# Substitutions in a nanobody designed against 3-hydroxyacyl-ACP dehydratase

The target was 3-hydroxyacyl-ACP dehydratase from a Bacteroidota bacterium.

Target sequence: MKRISNPKINNEKMLIKGFYKIQKIRSHDSRISASIRLNPDHEVYKGHFPGQPVVPGVIQLQIVKEILEESLGQELHMGKVSSAKYLKIITPEKSGKLQITIDYQKTDEDAYKVNAIIGSGETIFTKVKMILK

Starting nanobody, numbered sequentially rather than by an antibody scheme: QVQLQESGGGLVQAGGSLRLSCAKSGREIVVRYMGWFRQAPGKEREFVAAIKLLRGETNYADSVKGRFTILRDKGMNTAYLQMNSLEPEDTAVYYCAAAQVGLSSEGEVDFWGQGTQVTVSS

A model of the two together, with the target as the first chain:
Amino acid sequence: MKRISNPKINNEKMLIKGFYKIQKIRSHDSRISASIRLNPDHEVYKGHFPGQPVVPGVIQLQIVKEILEESLGQELHMGKVSSAKYLKIITPEKSGKLQITIDYQKTDEDAYKVNAIIGSGETIFTKVKMILK
Amino acid sequence: QVQLQESGGGLVQAGGSLRLSCAKSGREIVVRYMGWFRQAPGKEREFVAAIKLLRGETNYADSVKGRFTILRDKGMNTAYLQMNSLEPEDTAVYYCAAAQVGLSSEGEVDFWGQGTQVTVSS
Repeated sequence: MKRISNPKINNEKMLIKGFYKIQKIRSHDSRISASIRLNPDHEVYKGHFPGQPVVPGVIQLQIVKEILEESLGQELHMGKVSSAKYLKIITPEKSGKLQITIDYQKTDEDAYKVNAIIGSGETIFTKVKMILK
Repeated sequence: QVQLQESGGGLVQAGGSLRLSCAKSGREIVVRYMGWFRQAPGKEREFVAAIKLLRGETNYADSVKGRFTILRDKGMNTAYLQMNSLEPEDTAVYYCAAAQVGLSSEGEVDFWGQGTQVTVSS
């Protein structure tokens, strides 16, 4: 089957790829610590929101998933989000560098129970509990 | 604290093939890229190939495209460089390299192997 150019099919992955850069990941036991830098010029901000860029909540969840994937060396799928607390908005100009802490536990069903915190310095922006499989 | 151990170097005739291996060990630092650089006598060390461990995306120097293939195992602890259609100008010490952020230049390398000699006779 000849592959015809179809950039729209991969658009979500490309948007997330250009959304941030991982600067460091460390893994000890079942805790991951990562630092990332947001791309303030990402296309998402044209729509979310014009004149006031804000990191969408769904992208924050995707970032947590991608950091865990990098650390475990396996691709995962989003399962149930048990809790997502968006305590403070994240703007790329003001909070361009983020620290992400992930505590995870593998369950009997080949899934991961994940608790994650997204912050910067002493500020906590988001707390997430979810299942990744 | 990451250690890289190369193997598979040696002497081969022009037109031949050789496969290099690099085993990664160590804990706590998440390596995301593995790859190879080489240094020919009297020349600067140059990029050869890199692979992103999670998804297997590859990048090659123009001089080796179509002849060399970089691969990794499923455990993401070993990278391989399959070198086909070898030429005398491929003679060099080949260094395994590992990195967290990216791997397209020497400045991005976080960890180096000791190097393994590849000699291509005419």

Every structure and effect on binding described here is a computed estimate, presumably a reasonable one, and none was measured.

## Round 1: I29L

Probably, I29L left the binder holding the target about as tightly in the model, so the starting design remained the reference, the best design so far. In the binder's CDR1, Ile29 had only grazed target Ile25 and Arg26, and leucine grazed those and Lys24. The pose shifted, with binder Gln100 settling against target Ile25 and binder Arg32 leaving target Ile22. Exchanging similar hydrophobic side chains at such a marginal contact apparently mattered little.

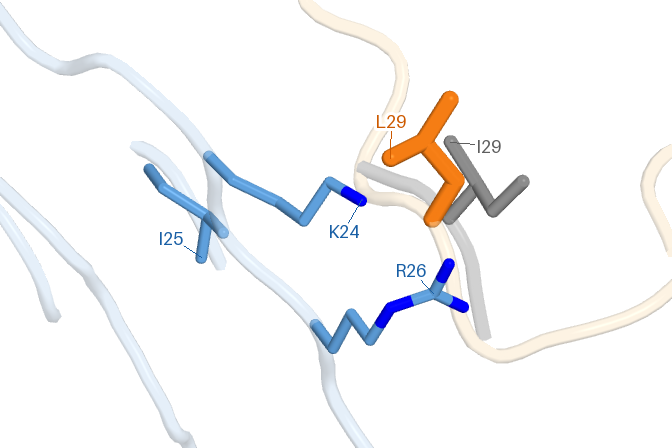
I29L with the old side chain in gray, the new one in orange, and target Lys24, Ile25 and Arg26 in blue. Each close-up shows one of several predicted models, with close polar atoms joined by dashes; a bond that most other predictions lack is treated as absent in the text.

## Round 2: L54F and R55Y

Taken together, L54F and R55Y appeared to favor predicted binding strongly, and this variant became the reference. In CDR2, Leu54 had rested on target Glu69, Glu70, Gly73 and Gln74. The larger, flat phenylalanine covered the same patch and also reached Glu75.

Binder Arg55 had formed salt bridges with target Glu69 and Glu75, but also sat near the positive charge of target Lys13. Tyrosine gave up those bridges, removed the like-charge pairing and lay against target Glu70, while binder Lys52 lost its bridge to that glutamate. Aromatic packing may have outweighed the lost ion pairs, although this round could not divide the credit between the substitutions.

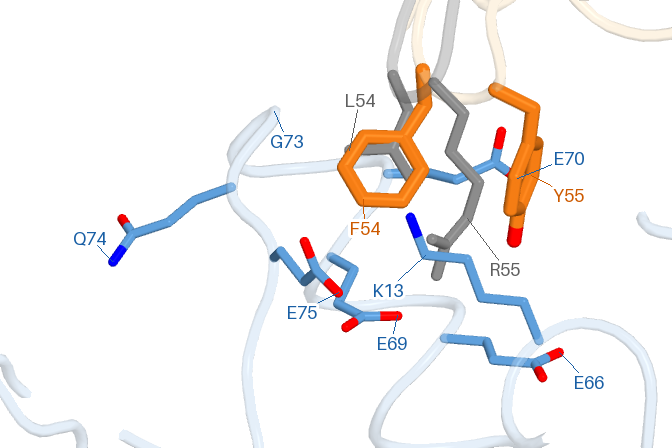
L54F and R55Y with target Lys13, Glu66, Glu69, Glu70 and Gly73 to Glu75.

## Round 3: E28D

The E28D substitution was roughly neutral with respect to predicted affinity, and the reference stood. Binder Glu28, in CDR1, had made a backbone-to-backbone hydrogen bond with target Ser27 and another hydrogen bond to target His28. The shorter aspartate kept only the backbone bond, and binder Ile29 lost its packing against target Arg26. Neither lost contact seemed essential in this setting.

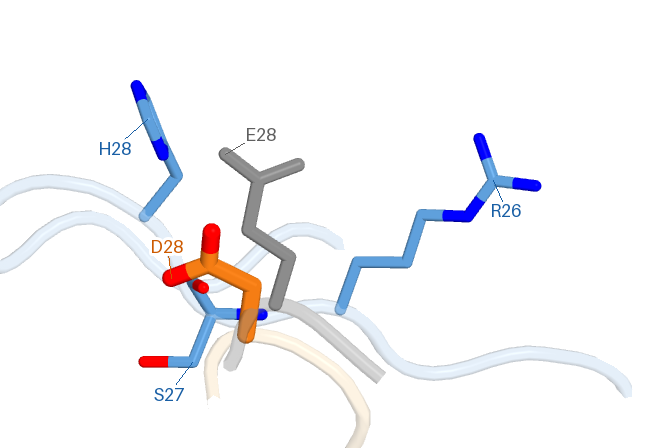
E28D with target Arg26, Ser27 and His28.

## Round 4: F54Y and Q100W

Judging by the prediction, F54Y with Q100W probably left the binder holding the target far less tightly, and the pair was dropped. Binder Phe54 had covered the patch around target Gly73, while Gln100 in CDR3 had touched target Lys24 and Ile25 and hydrogen-bonded to the Ile25 backbone. The variant could not be placed reliably, leaving no new contacts to interpret. Both substitutions added bulk, and either could have been responsible.

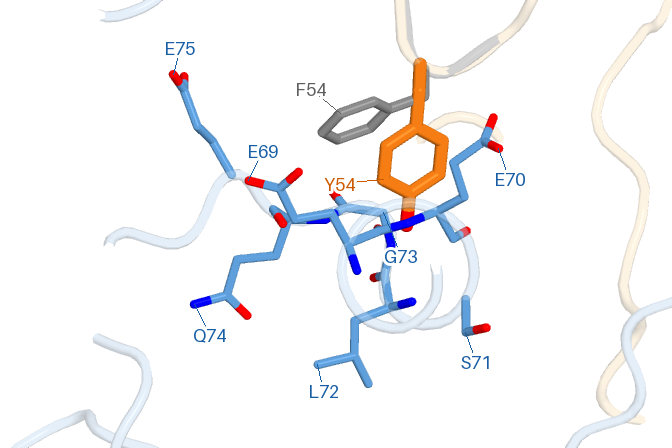
F54Y laid onto the earlier design's pose, with target Glu69 to Glu75.

## Round 5: V30L and F54Y

Taken as a pair, V30L and F54Y appeared to disfavor modelled binding heavily, so the reference was unchanged. Binder Val30, in CDR1, had paired its backbone with that of target Ile25 and nestled against Ile25, Arg26 and Ser71. A longer leucine might have crowded that space, but no trustworthy pose emerged to show it. Suspicion also fell on F54Y, which this round shared with the previous one.

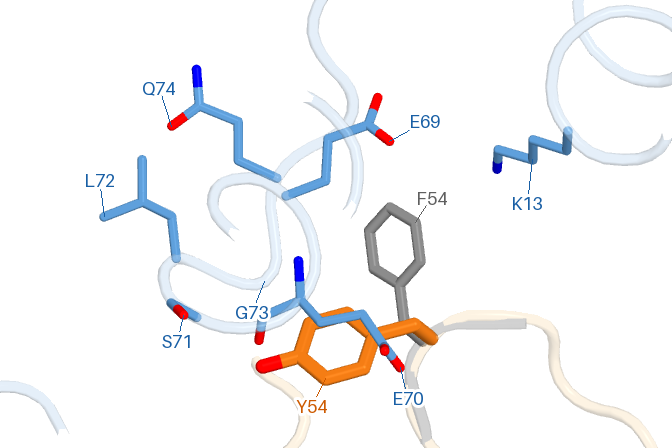
F54Y superimposed on the earlier design's pose, with target Lys13 and Glu69 to Gln74.

## Round 6: R32M and Q100Y

The R32M and Q100Y substitutions greatly reduced predicted affinity and were not kept. Binder Arg32, in CDR1, had lain against target Ile22 and Glu70 and formed a salt bridge with the latter. Methionine offered a flexible chain without the charge, while tyrosine put a ring where Gln100 had bonded to the target backbone. Either change was a plausible cause, but the variant had no dependable pose and their effects were not separated.

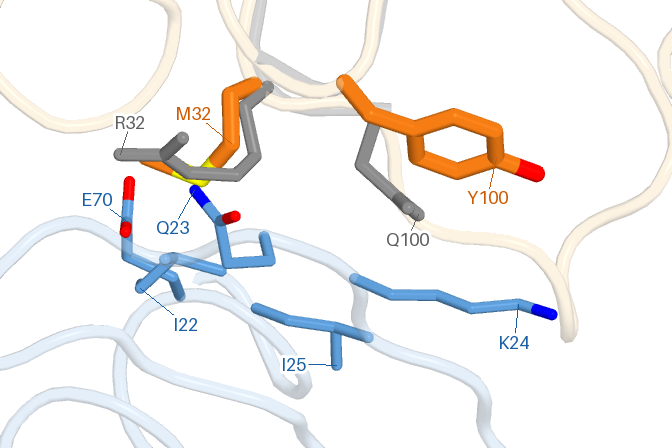
Q100Y and R32M laid onto the earlier design's pose, with target Ile22 to Ile25 and Glu70.

## Round 7: F54Y

Probably, F54Y alone left the binder attached far less tightly, according to the prediction, and Phe54 stayed. Adding just a hydroxyl to the ring that had covered target Glu69, Glu70 and Gly73 to Glu75 left the complex without a reliable arrangement. The hydroxyl may have lacked room, or been buried without a hydrogen-bond partner. This substitution was enough to account for rounds 4 and 5, so the individual effects of Q100W and V30L remained unknown.

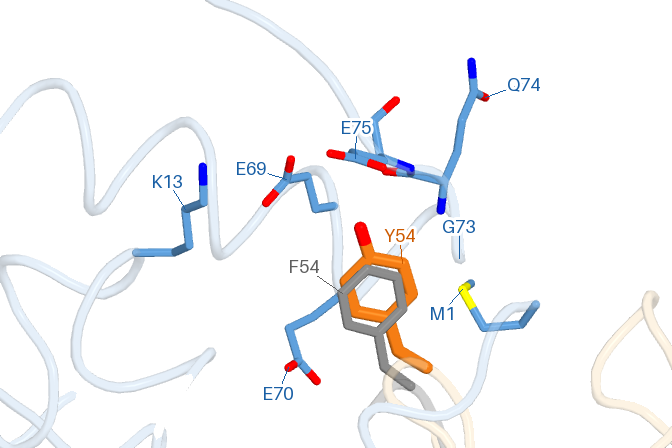
F54Y with target Met1, Lys13, Glu69, Glu70 and Gly73 to Glu75.

## Round 8: K52R and E108D

Taken together, K52R and E108D appeared to favor computed binding, and both entered the reference. In CDR2, Lys52 had only brushed target Glu70, whereas arginine, with its longer reach and broad charged group, formed a salt bridge to it. Binder position 108, in CDR3, had no persistent target contact before or after.

Elsewhere, binder Tyr55 gained contact with target Leu15. Binder Glu28 and Gln100 lost their hydrogen bonds to the target backbone, and Ile29 its packing against target Arg26. The new bridge was the likeliest reason for the net gain, but K52R was not tested alone.

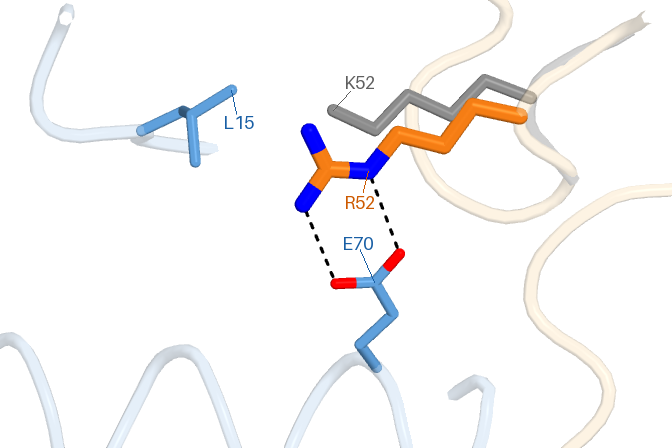
K52R with target Leu15 and Glu70.

## Round 9: V101A

The V101A substitution enhanced predicted affinity and was carried into the reference. Both valine and alanine at this CDR3 position rested against target Gln23, so the differences lay elsewhere. Binder Glu28 gained a salt bridge with target Arg26, and backbone hydrogen bonds formed from binder Glu28 to target Ser27 and from binder Val30 to target Ile25. Binder Tyr55 left target Leu15. The smaller side chain may have let CDR1 settle more closely along the target's strand.

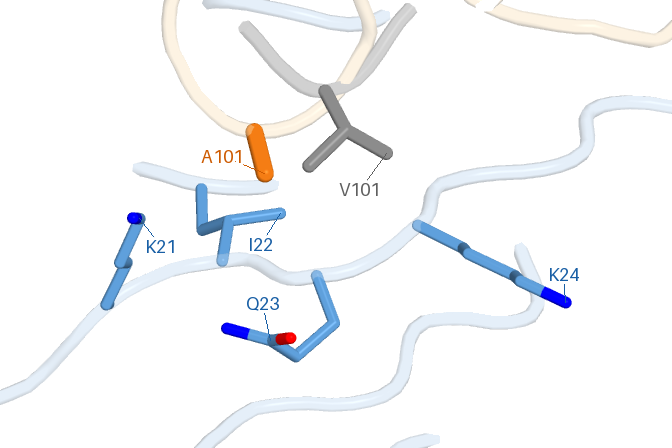
V101A with target Lys21, Ile22, Gln23 and Lys24.

## Round 10: R52E

By the model's estimate, R52E probably left the binder gripping the target far less tightly, and it was discarded. Binder Arg52 had bridged to target Glu70, and with glutamate in its place no convincing pose was found. Repulsion between carboxylates was the natural inference, consistent with the earlier designs having accommodated lysine or arginine here.

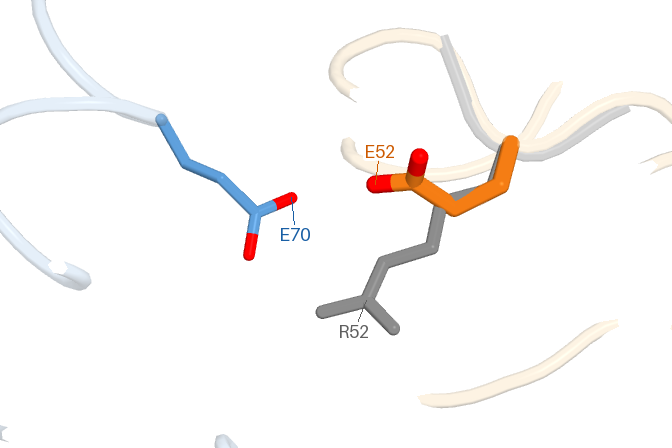
R52E laid onto the earlier design's pose, with target Glu70.

## Round 11: I29L and F54L

In combination, I29L and F54L appeared to disfavor predicted binding strongly, and the reference held. Binder Leu29 packed against target Lys24 and Arg26, where isoleucine had merely skimmed Ile25. Leu54 kept most of the phenylalanine's patch but fell short of target Glu75.

Binder Tyr55 picked up target Lys13 and Glu75, while binder Glu28 lost its hydrogen bond to target His28. Binder Arg32 lost both its hydrogen bond to the target Ile22 backbone and its packing against Ile25. Since I29L had been about neutral earlier, F54L was the stronger suspect.

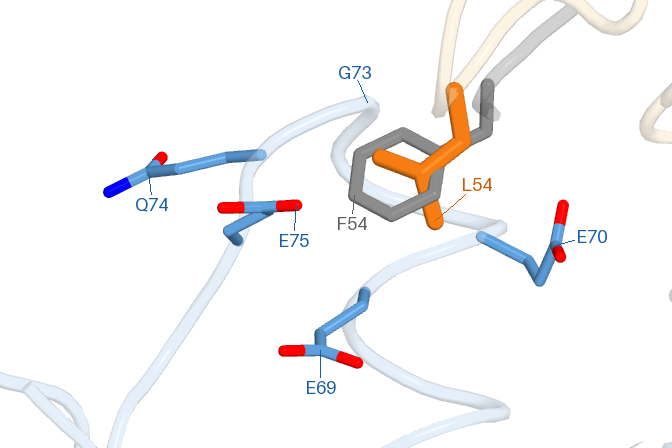
F54L with target Glu69, Glu70, Gly73, Gln74 and Glu75.

## Round 12: F54L

The F54L substitution sharply reduced computed affinity by itself and was not adopted. Leucine again missed target Glu75, and binder Tyr55 traded target Glu70 for Glu75. Binder Arg32 again lost its bond to the target Ile22 backbone and its contact with Ile25. The phenyl ring therefore seemed both to cover its own patch and to support a pose that suited CDR1.

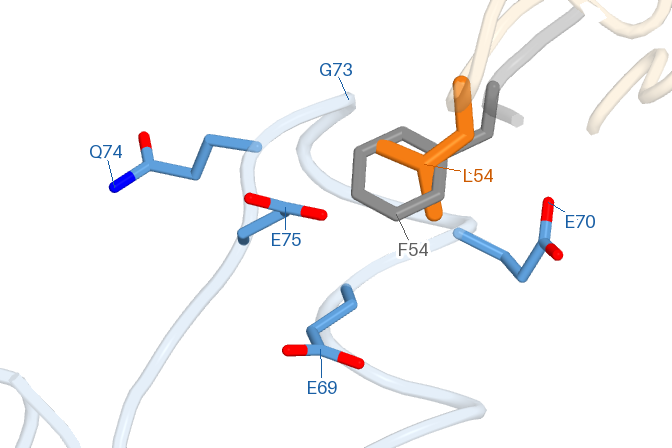
F54L beside target Glu69, Glu70 and Gly73 to Glu75.

## Round 13: F54L and A101V

Probably, F54L with A101V left the modelled binder far more loosely bound, so neither was retained. Binder Leu54 lacked the contact with target Glu75, and Val101 only skirted target Ile22 and Gln23, where alanine had packed against Gln23. Binder Arg32 lost its hold on target Ile22 and Ile25. New contacts from binder Val30, Tyr55 and Gln100 evidently did not compensate. Because F54L alone had been so costly, any added penalty from valine could not be judged.

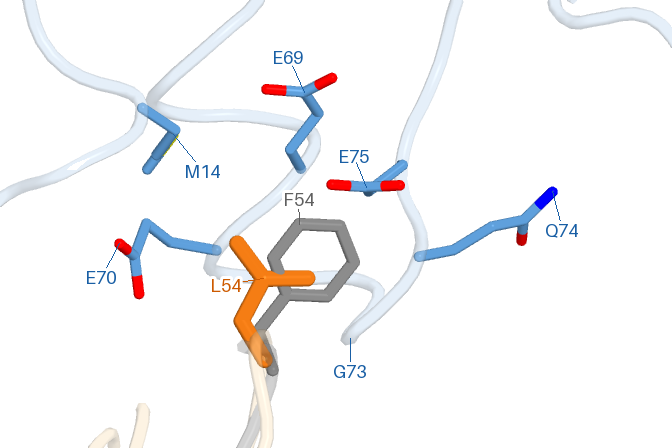
F54L with the old binder laid onto the new pose, beside target Met14, Glu69, Glu70 and Gly73 to Glu75.

## Round 14: F54L and Y55R

Taken together, F54L and Y55R appeared to disfavor binding by a wide predicted margin, and the reference was kept. Binder Arg55 exchanged tyrosine's contact with target Glu70 for a salt bridge with Glu75, but again sat near target Lys13. Leu54 missed Glu75, binder Arg32 lost the same contacts as in round 12, and binder Ala101 came away from target Gln23. Restoring arginine thus did not rescue leucine, and the separate worth of Tyr55 stayed unresolved.

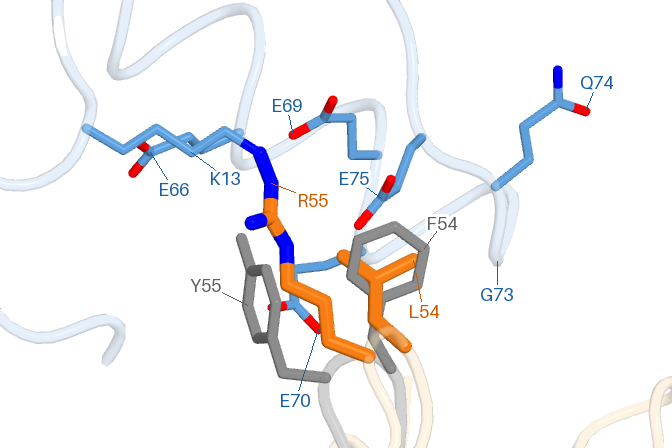
F54L and Y55R with target Lys13, Glu66, Glu69, Glu70 and Gly73 to Glu75.

## Round 15: R52K and Q100I

The R52K and Q100I substitutions greatly reduced expected affinity and were set aside. Binder Arg52 had bridged to target Glu70, and Gln100 had leaned on target Lys24, but the variant gave no reliable complex for comparison. Lysine had been tolerated at position 52 earlier, which hinted that the branched, nonpolar isoleucine fitted poorly at position 100, without establishing it.

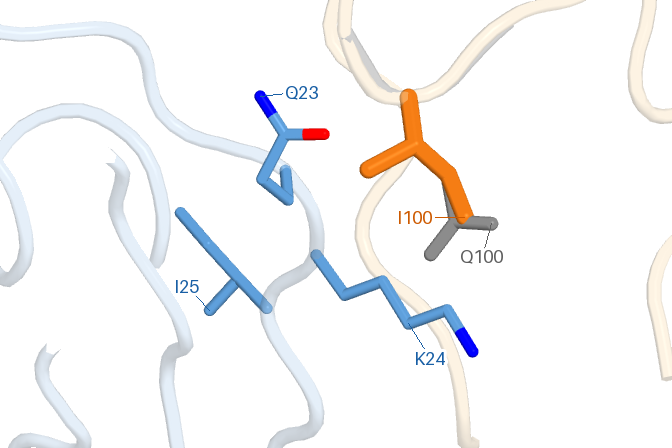
Q100I laid onto the earlier design's pose, with target Gln23, Lys24 and Ile25.

## The final design

The best design came from round 9 and carried K52R, L54F, R55Y, V101A and E108D. It was predicted to bind far better than the starting nanobody, with a confidently modelled interface.

Final sequence: QVQLQESGGGLVQAGGSLRLSCAKSGREIVVRYMGWFRQAPGKEREFVAAIRLFYGETNYADSVKGRFTILRDKGMNTAYLQMNSLEPEDTAVYYCAAAQAGLSSEGDVDFWGQGTQVTVSS

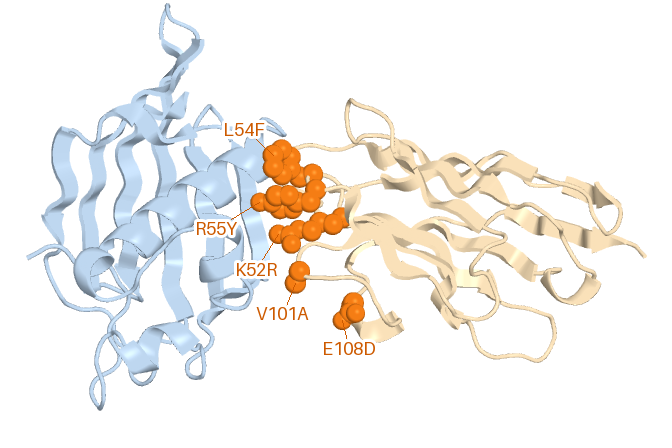
The whole final complex, with the target in pale blue, the binder in pale orange and the side chains that differ from the start as orange spheres.

## What this target wanted from a binder

The predictions most clearly favored phenylalanine at binder position 54, spread over target helix residues Glu69 and Glu70 and the loop from Gly73 to Glu75. They also favored positive charge at target Glu70, supplied by binder Arg32 and Arg52, with Tyr55 packed alongside, although Arg32 and Tyr55 were never varied alone.

Along the target's strand, the favored design made backbone hydrogen bonds through binder Glu28 and Val30 and set a small alanine at position 101 against target Gln23. Conservative substitutions at binder positions 28 and 29 made little difference on their own.

The predictions argued against tyrosine or leucine at binder position 54, negative charge at 52 and, less strongly, valine at 101. Gln100 was prudent to keep, since every variant replacing it fared far worse, though always in the company of another substitution.